The target is a DUF1971 domain-containing protein from Sphingomonadales, and the sequence may be one domain of it: MSDPAALPASAAPYRKIGPFDATTLPSGLRAEHRLKEDVWGKLELLEGSVDFVWDDGRTANRHRLTTGNIQWVTPTTPHHLEVSAPFRLTIEFWK
The binder is an antibody Fv, one heavy and one light variable domain, and it starts as: VH: DVKLQESGGGLVQPGGSLKLSCAASGFTFSDYYMSWVRQTPEKRLEWVAYIVASGKRTYYPDTVKGRFTISRDNAKNTLYLQMNSLKEDTAMYYCARLDSSDDGVGVFDVWGAGTTVTVSS VL: DIQMTQSPSSLSASLGGKVTITCKASQDIMGFLAWYQHKPGKGPRLLIHYADTLEPGIPSRFSGSGSGRDYSFSISNLEPEDIATYYCLQYYNGYTFGGGTKLEIK

A model of the two together, with the target as the first chain:
Amino acid sequence: MSDPAALPASAAPYRKIGPFDATTLPSGLRAEHRLKEDVWGKLELLEGSVDFVWDDGRTANRHRLTTGNIQWVTPTTPHHLEVSAPFRLTIEFWK
Amino acid sequence: DVKLQESGGGLVQPGGSLKLSCAASGFTFSDYYMSWVRQTPEKRLEWVAYIVASGKRTYYPDTVKGRFTISRDNAKNTLYLQMNSLKEDTAMYYCARLDSSDDGVGVFDVWGAGTTVTVSS
Amino acid sequence: DIQMTQSPSSLSASLGGKVTITCKASQDIMGFLAWYQHKPGKGPRLLIHYADTLEPGIPSRFSGSGSGRDYSFSISNLEPEDIATYYCLQYYNGYTFGGGTKLEIK
């Protein structure tokens, strides 16, 4: 379905946070943030929709995620989430 | 060795201004989000500001918004805090690095030793 | 704004003993809680993030636990170097420190 850019074949999940909804999403995820150098994030939309926004200056930087979508987050790449509709999502960290 | 060294503290009158600096070494400064946190005379710790790695976005609590400006010069590995309209701002001011932690939200992982600001007439 | 109530404000214990410090948040912070050690003349030192995850290089005699609004921090086998003030930090919504706990060792 979605392809994690540059995820090493040896990488494995080590932490999962959530589920979050529009009222429980940490404020730091609505602000620009980034993961550590050796960490990937796997964001899974369980219900509803949320906007994922890359903050690294790329063109076409906004992605509407809907139920069942998975968005991979690459190490050190700034991003944030924007909320305009109900949702439930989880984030799983890999290294 | 990761090191943060604050400077620029001092005595200032109410309504005055002061600019703090923080020299960073031992890590790639331009890759990290940076922040200021202060300790009041009552020993309370209070977050004051943070700035993203590029310098394009800044964040403040309501207590200082509009009066304080965080900025950075990535070519000089230096973080700044411009403080205006000083009043109940007496504190030890710490420069702190935000670590993009493995829980997705940053925390203050490396701190300097602080610089003291005293607002007194 | 999320308020953090840290207890006790000060505490005294014997070398080799164990102490526990608590923080209560005004709302569910979903585990986004850190613990800091602060000694005079130095900047605070991060010990634990996400309620129970020790930072690299922090001895295992330091531990954290909790969920929801209620969090605990413990130091076992107390050593003289543990004399400090300890702070919790919620980082779920903005940043709010607890009021601190001054630890003295007899």

Residues are numbered sequentially along each chain. The structures are computed models, and each mutation's effect is likewise computed, by comparing a structure prediction model's scores for the interface; nothing here is measured.

The site on the target mixes charge with nonpolar surface. Target Glu32 and Asp55 are acidic, and heavy Arg57 forms salt bridges with both. Heavy Tyr33 and Tyr59 also hydrogen-bond around Glu32. Target Arg15 and Lys36 are basic, and they pair with heavy Asp102 and Asp99, both in CDR-H3. The light chain covers a less charged stretch: Met30 rests on target Phe20, Phe32 on Pro26, and Tyr92 on Thr24 and Pro26, while CDR-L3 hydrogen-bonds to Ser27.

Light Asn93 sits in CDR-L3, facing target Ser27. What does the mutation N93G do by removing its side chain? Predicted binding stays about the same, so the template is kept. Asparagine hydrogen-bonds to Ser27 and rests against it, whereas glycine only grazes it. That contact probably contributes little.

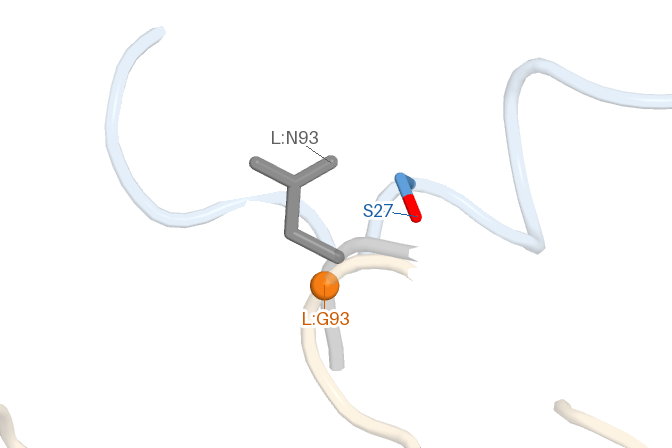
Light N93G beside target Ser27, with the old side chain gray, the new one orange and the target's residue blue. Only one of the repeated predictions is pictured each time, with dashes for its possible hydrogen bonds; the text counts only contacts that most of the models share.

The neighboring light Gly94 holds Ser27 through its backbone. Does a long, charged side chain matter here, as in G94K? The mutant is predicted to bind about as well as the template, which stays. Lys94 keeps the backbone hydrogen bond, and its side chain adds no listed contact. Light Asn93 loses its hydrogen bond to Ser27 and heavy Val105 its contact with Gly28, yet these losses don't show in the result.

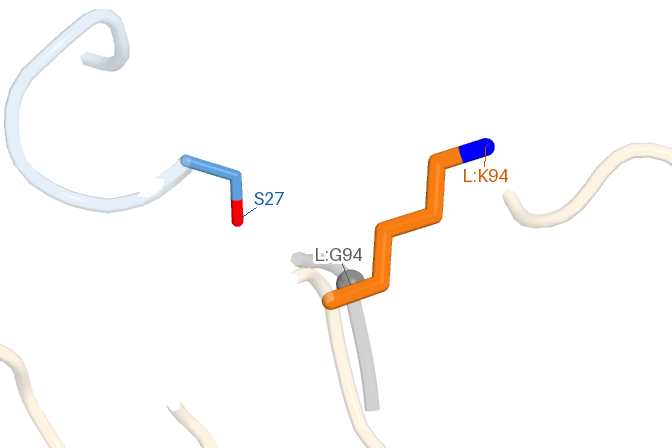
Light G94K beside target Ser27.

How does the interface respond to heavy D102S/light M30V, which shortens a side chain in CDR-H3 and another in CDR-L1? This mutant is predicted to bind worse, and the template stays. Heavy Asp102 forms a salt bridge with target Arg15; Ser102 has only hydrogen bonds there, to Arg15 and, through its backbone, to Tyr14. Light Val30 just brushes Phe20, where Met30 rested firmly. Losing the negative charge beside Arg15 may be part of the cause, but the two mutations can't be separated.

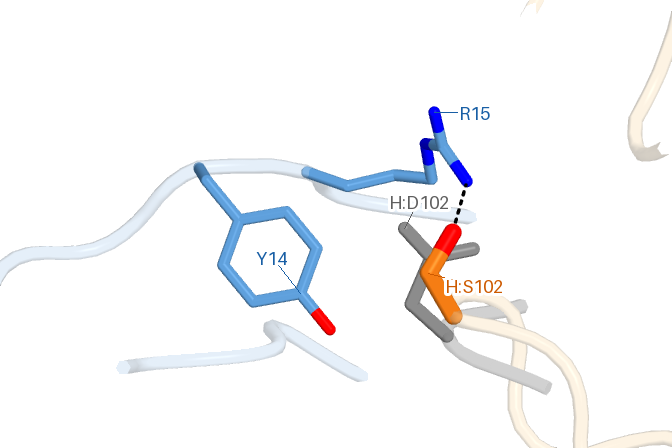
Heavy D102S with target Tyr14 and Arg15.

Heavy Ser100 lies against target Arg34 in CDR-H3. Would a rigid, nonpolar ring do better, through S100P? Predicted binding is stronger, and this mutant becomes the template. Pro100 still covers Arg34, but it also reaches Lys36, touching it and hydrogen-bonding to it through the backbone. The added contact with Lys36 is a likely reason.

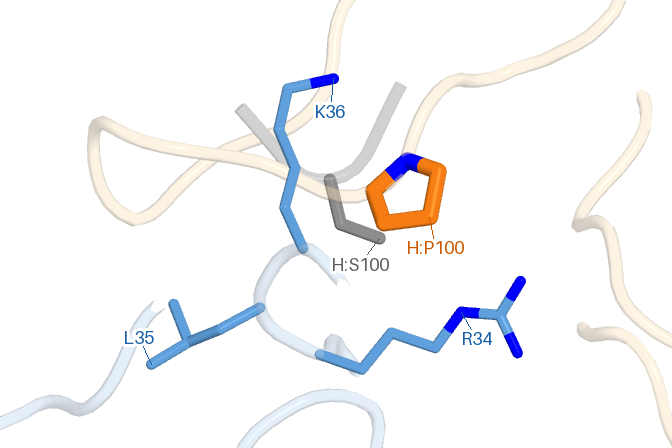
Heavy S100P with target Arg34, Leu35 and Lys36.

What if position 100 carries a large aromatic while its neighbor loses its acid, as in heavy P100Y/D102V? The modelled interaction gets much weaker, so the template stays. Tyr100 lies on target His33 and Arg34 but gives up Lys36. Asp102 had a salt bridge with Arg15, backbone hydrogen bonds to Tyr14 and Arg15, and contact with Lys36; Val102 merely skims Arg15 and Phe93. An uncharged valine can't pair with Arg15, which probably hurts, though the share of each mutation is unknown.

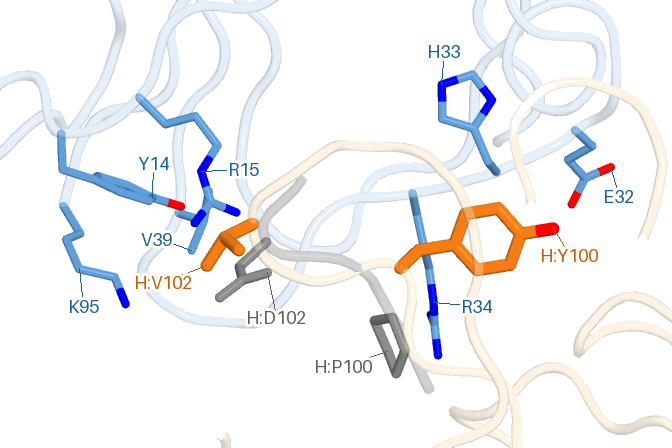
Heavy P100Y/D102V with target Tyr14, Arg15, Glu32, His33, Arg34, Val39 and Lys95.

Between those two positions sits heavy Ser101, small and polar. Can it become a bulky, greasy residue, through S101I? The mutant is predicted to bind more weakly, and the template is kept. Ser101 pairs backbone to backbone with target Arg34 and Lys36. Ile101 loses both bonds and only grazes Lys36, while Asp102 loses its backbone bond to Arg15 and its contact with Lys36. The larger side chain probably disturbs this backbone pairing.

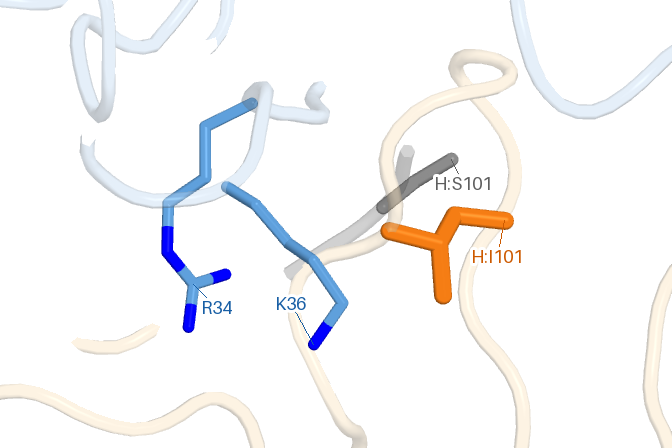
Heavy S101I with target Arg34 and Lys36.

And if position 101 takes an aromatic while nearby Gly104 gains a charge, as in heavy S101Y/G104K? Predicted binding is much weaker, and the template doesn't change. Tyr101 touches Lys36 and keeps its backbone pairing there, but loses the pairing with Arg34. Gly104 lightly touched target Leu29, His33, Leu35 and Phe93; Lys104 settles on nothing. Pro100 and Asp102 also lose backbone hydrogen bonds. A charged lysine probably suits that largely nonpolar patch poorly, but the mutations were made together, so neither can be blamed alone.

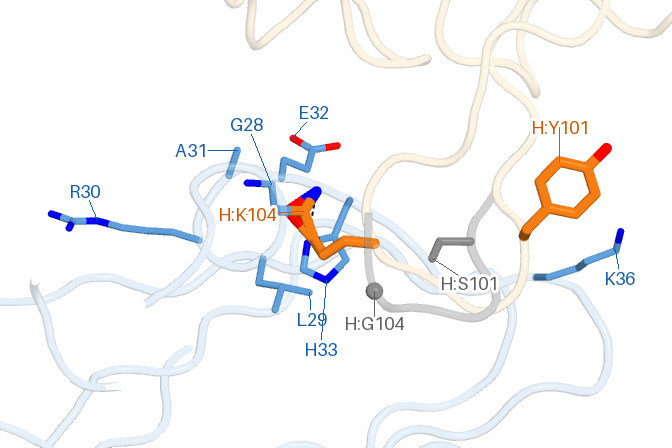
Heavy S101Y/G104K with target Gly28, Leu29, Arg30, Ala31, Glu32, His33 and Lys36.

Over in CDR-H2, heavy Tyr59 reaches toward target Ala31 and Glu32. Does it matter if a positive charge takes its place, through Y59R? The prediction hardly moves, and the template stays. Tyr59 rests on Ala31 and hydrogen-bonds to the backbone of Glu32; Arg59 does neither firmly, only brushing Arg30 and Ala31. Heavy Arg57 loses its salt bridge with Glu32 as well. The contacts alone would suggest a loss, and they don't explain why none appears.

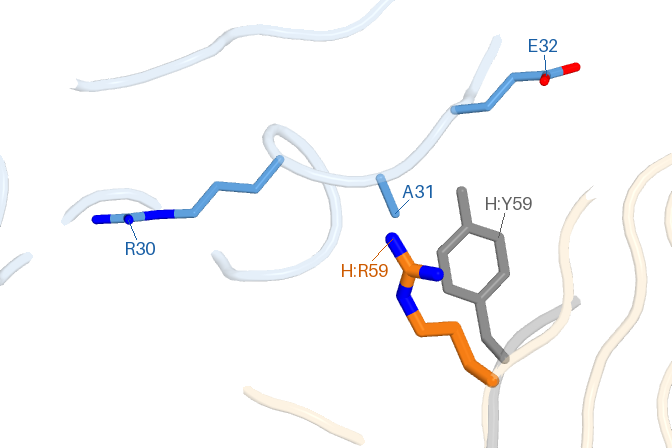
Heavy Y59R with target Arg30, Ala31 and Glu32.

Heavy Tyr33 in CDR-H1 is another aromatic over the same region. What follows from Y33L, which takes away both ring and hydroxyl? The mutant is predicted to bind about equally well, so the template remains. Tyr33 hydrogen-bonds to Glu32 and covers Glu32, His33 and Arg34, while Leu33 has only light contact with Glu32 and His33. Three hydrogen bonds elsewhere disappear too. In exchange, heavy Asp31 forms a salt bridge with Arg34, Tyr50 meets Ala31 and Val105 meets Leu29, gains that may offset the losses.

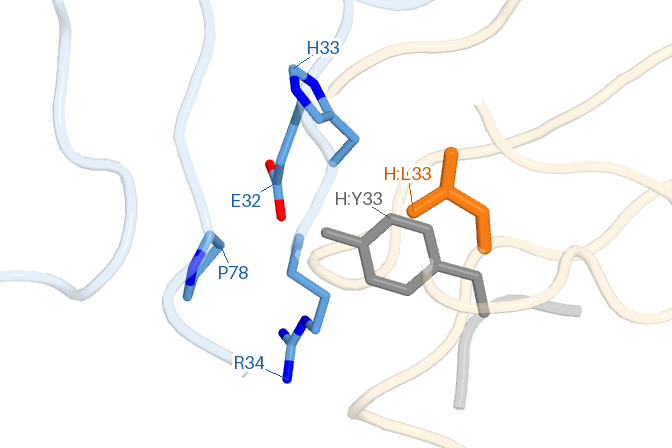
Heavy Y33L with target Glu32, His33, Arg34 and Pro78.

Back at light position 93, what does N93Q do by lengthening the side chain while keeping its amide? It is predicted to bind more tightly, and it becomes the template. Asn93 hydrogen-bonds to Ser27; Gln93 instead hydrogen-bonds to the backbone of target Leu25. The longer reach plausibly finds a more useful partner, which fits with the small cost of removing the asparagine side chain.

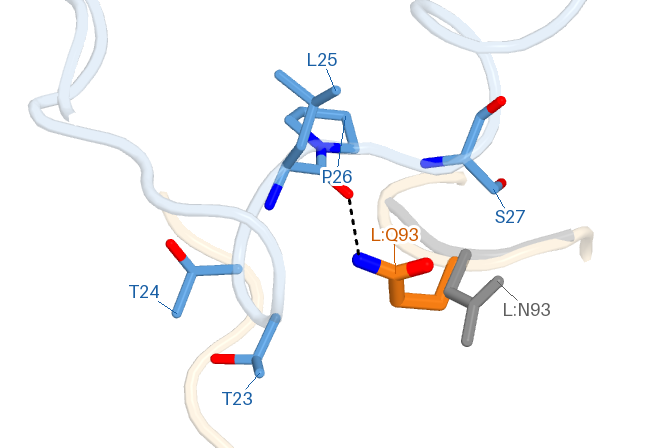
Light N93Q with target Thr23, Thr24, Leu25, Pro26 and Ser27.

Heavy Lys56 in CDR-H2 makes no lasting contact with the target. Can K56R, which keeps the positive charge, put the position to work? Predicted binding is essentially unchanged, and the template stays. Arg56 does form a salt bridge with Glu32 and a hydrogen bond to the backbone of Asp55. Why these new contacts bring no gain isn't clear from the model.

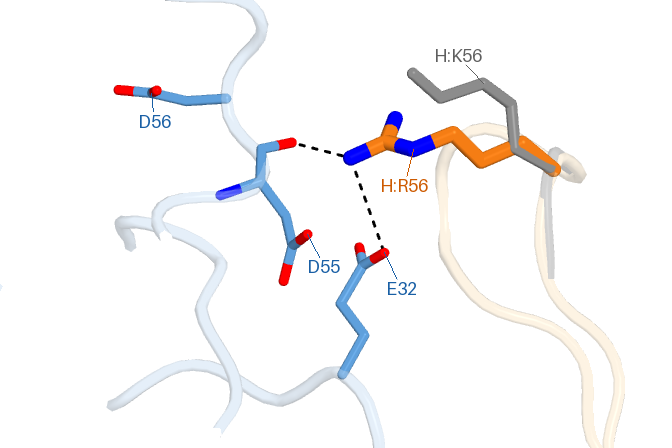
Heavy K56R with target Glu32, Asp55 and Asp56.

Heavy Asp103 lightly touches target Arg15, Ile17 and Phe93. Is a large aromatic a better match, through D103F? The modelled interaction comes out about as strong as before, so the template is kept. Phe103 lies firmly on all three residues, and heavy Arg57 gains contact with Glu32. Meanwhile neighboring Asp102 loses its salt bridge with Arg15 and its backbone hydrogen bonds to Tyr14 and Arg15. Gain and loss may roughly cancel.

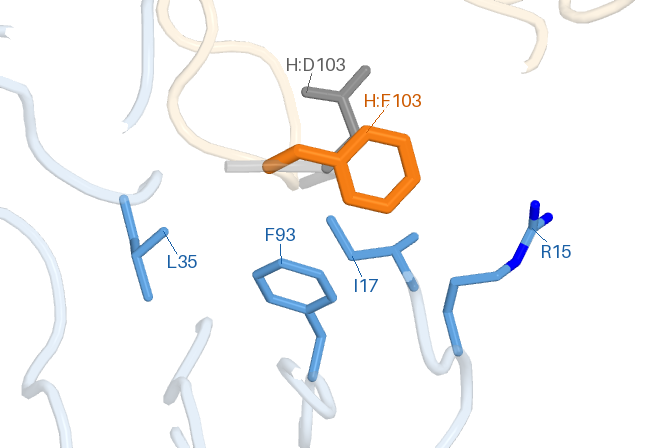
Heavy D103F with target Arg15, Ile17, Leu35 and Phe93.

What if that same phenylalanine is joined by a lysine in the light chain, as heavy D103F/light G94K? This pair is predicted to bind worse, and the template stands. Phe103 again covers Arg15, Ile17 and Phe93, and Asp102 again loses its bonds to Tyr14 and Arg15. Lys94 keeps Gly94's backbone hydrogen bond to Ser27. Phe103 alone was neutral on this template, and Lys94 alone was neutral on the starting design, so the contacts don't explain the drop.

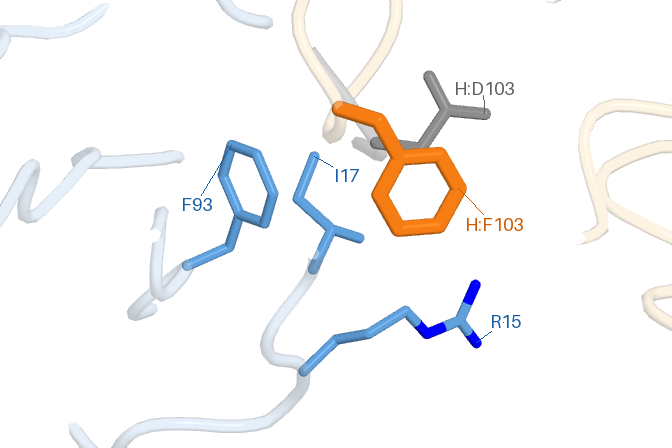
Heavy D103F with target Arg15, Ile17 and Phe93.

How about a smaller change at 103 with one extra carbon at 105, heavy D103T/V105I? Predicted binding is stronger, and this mutant becomes the template. Thr103 settles on Phe93, where Asp103 had only light contact. Ile105 lies firmly on target Pro26, Gly28 and Leu29, which Val105 merely brushed. Asp102 loses its backbone hydrogen bond to Arg15, but more nonpolar contact probably outweighs that. The two mutations share the credit, since neither was tried alone.

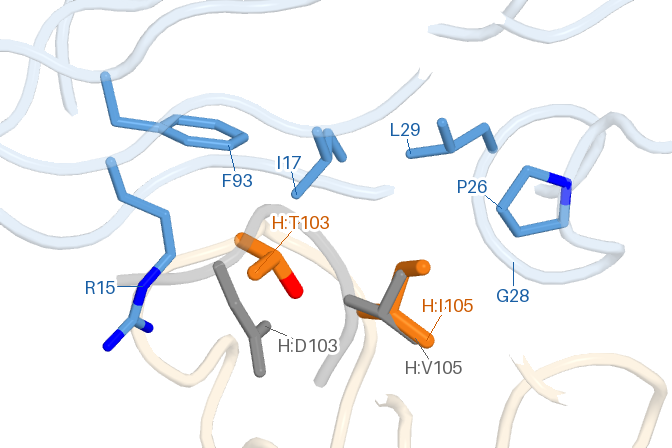
Heavy D103T/V105I with target Arg15, Ile17, Pro26, Gly28, Leu29 and Phe93.

Light Thr53 in CDR-L2 hydrogen-bonds to target Arg15. Does T53Y, with its larger aromatic side chain, hold on there? Predicted affinity is about the same, and the template stays. Tyr53 finds no lasting contact and the hydrogen bond to Arg15 is gone, so that bond probably counts for little.

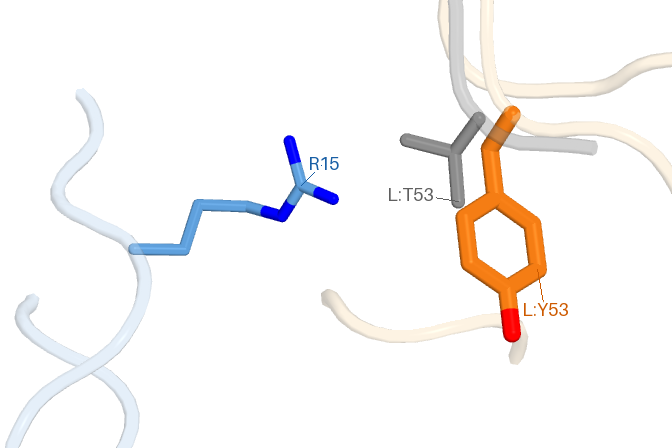
Light T53Y beside target Arg15.

Heavy Asp99 forms a salt bridge with target Lys36. What does D99V cost by removing the charge? Almost nothing: the mutant is predicted to bind about as well, and the template is kept. Val99 makes no steady contact, but heavy Asp102 picks up a salt bridge with Lys36 while losing its contact and backbone hydrogen bond with Tyr14. That substitute salt bridge may cover for the missing one.

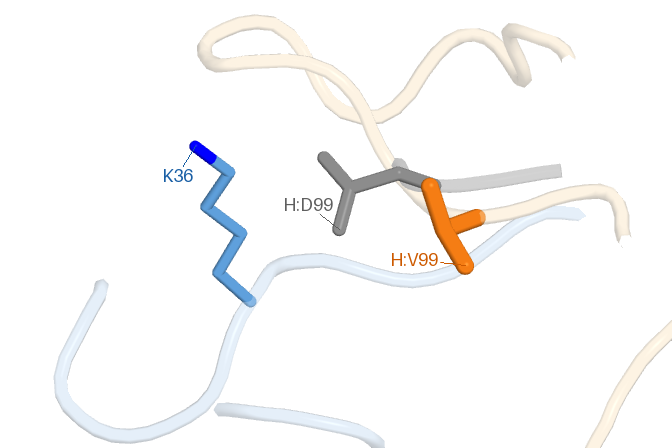
Heavy D99V beside target Lys36.

What becomes of the region around Glu32 when both tyrosines change, as heavy Y33N/Y59F? Predicted binding again holds about level, and the template stays. Asn33 hydrogen-bonds to the backbone of Glu32 but loses Tyr33's broad contact, and Phe59 keeps Ala31 without the hydrogen bond. Arg57 loses its salt bridges with Glu32 and Asp55, while Asp31 gains one with Arg34 and Ser54 a backbone hydrogen bond to Glu32. The new contacts may compensate for the old.

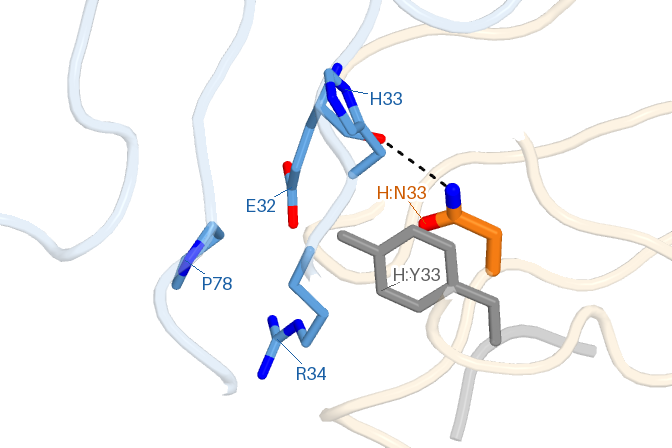
Heavy Y33N with target Glu32, His33, Arg34 and Pro78.

The best design therefore carries heavy S100P/D103T/V105I and light N93Q, and is predicted to bind much better than the start: VH: DVKLQESGGGLVQPGGSLKLSCAASGFTFSDYYMSWVRQTPEKRLEWVAYIVASGKRTYYPDTVKGRFTISRDNAKNTLYLQMNSLKEDTAMYYCARLDPSDTGIGVFDVWGAGTTVTVSS VL: DIQMTQSPSSLSASLGGKVTITCKASQDIMGFLAWYQHKPGKGPRLLIHYADTLEPGIPSRFSGSGSGRDYSFSISNLEPEDIATYYCLQYYQGYTFGGGTKLEIK

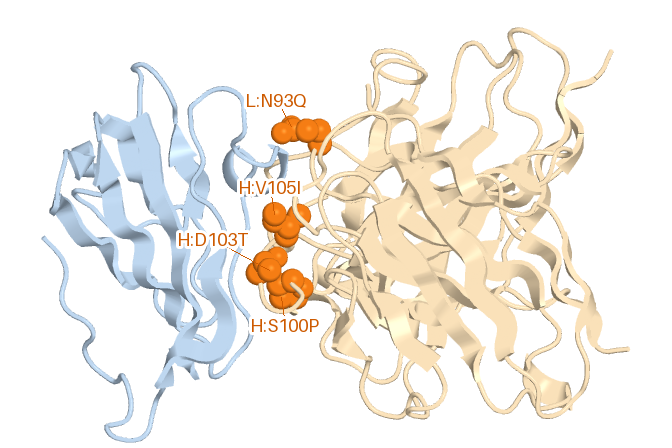
The whole final complex, target pale blue and binder pale orange, with the side chains that differ from the start as orange spheres.

What do the predictions favor against this target? Most of the leverage lies in CDR-H3. Position 100 favors proline, lying over target Arg34 and Lys36. Position 101 favors a small residue such as serine, whose backbone can pair with the target: isoleucine weakens the prediction on its own, and tyrosine does so alongside G104K. Position 102 favors an acid facing Arg15; both replacements did worse, though each came with another mutation. At 103 and 105, threonine and isoleucine suit the nonpolar surface around Phe93, Pro26 and Leu29, but only as a tested pair.

In the light chain, position 93 favors glutamine, long enough to reach the backbone of Leu25. Lysine at 94 is best treated with caution, being neutral alone but part of a weaker pair. Heavy 33, 56, 59 and 99 and light 53 tolerate the changes tried, even where contacts vanish, so a listed contact isn't always one that matters. What to avoid, on these predictions, is bulk at heavy 101, loss of the acid at 102 and, more tentatively, a charge at 104.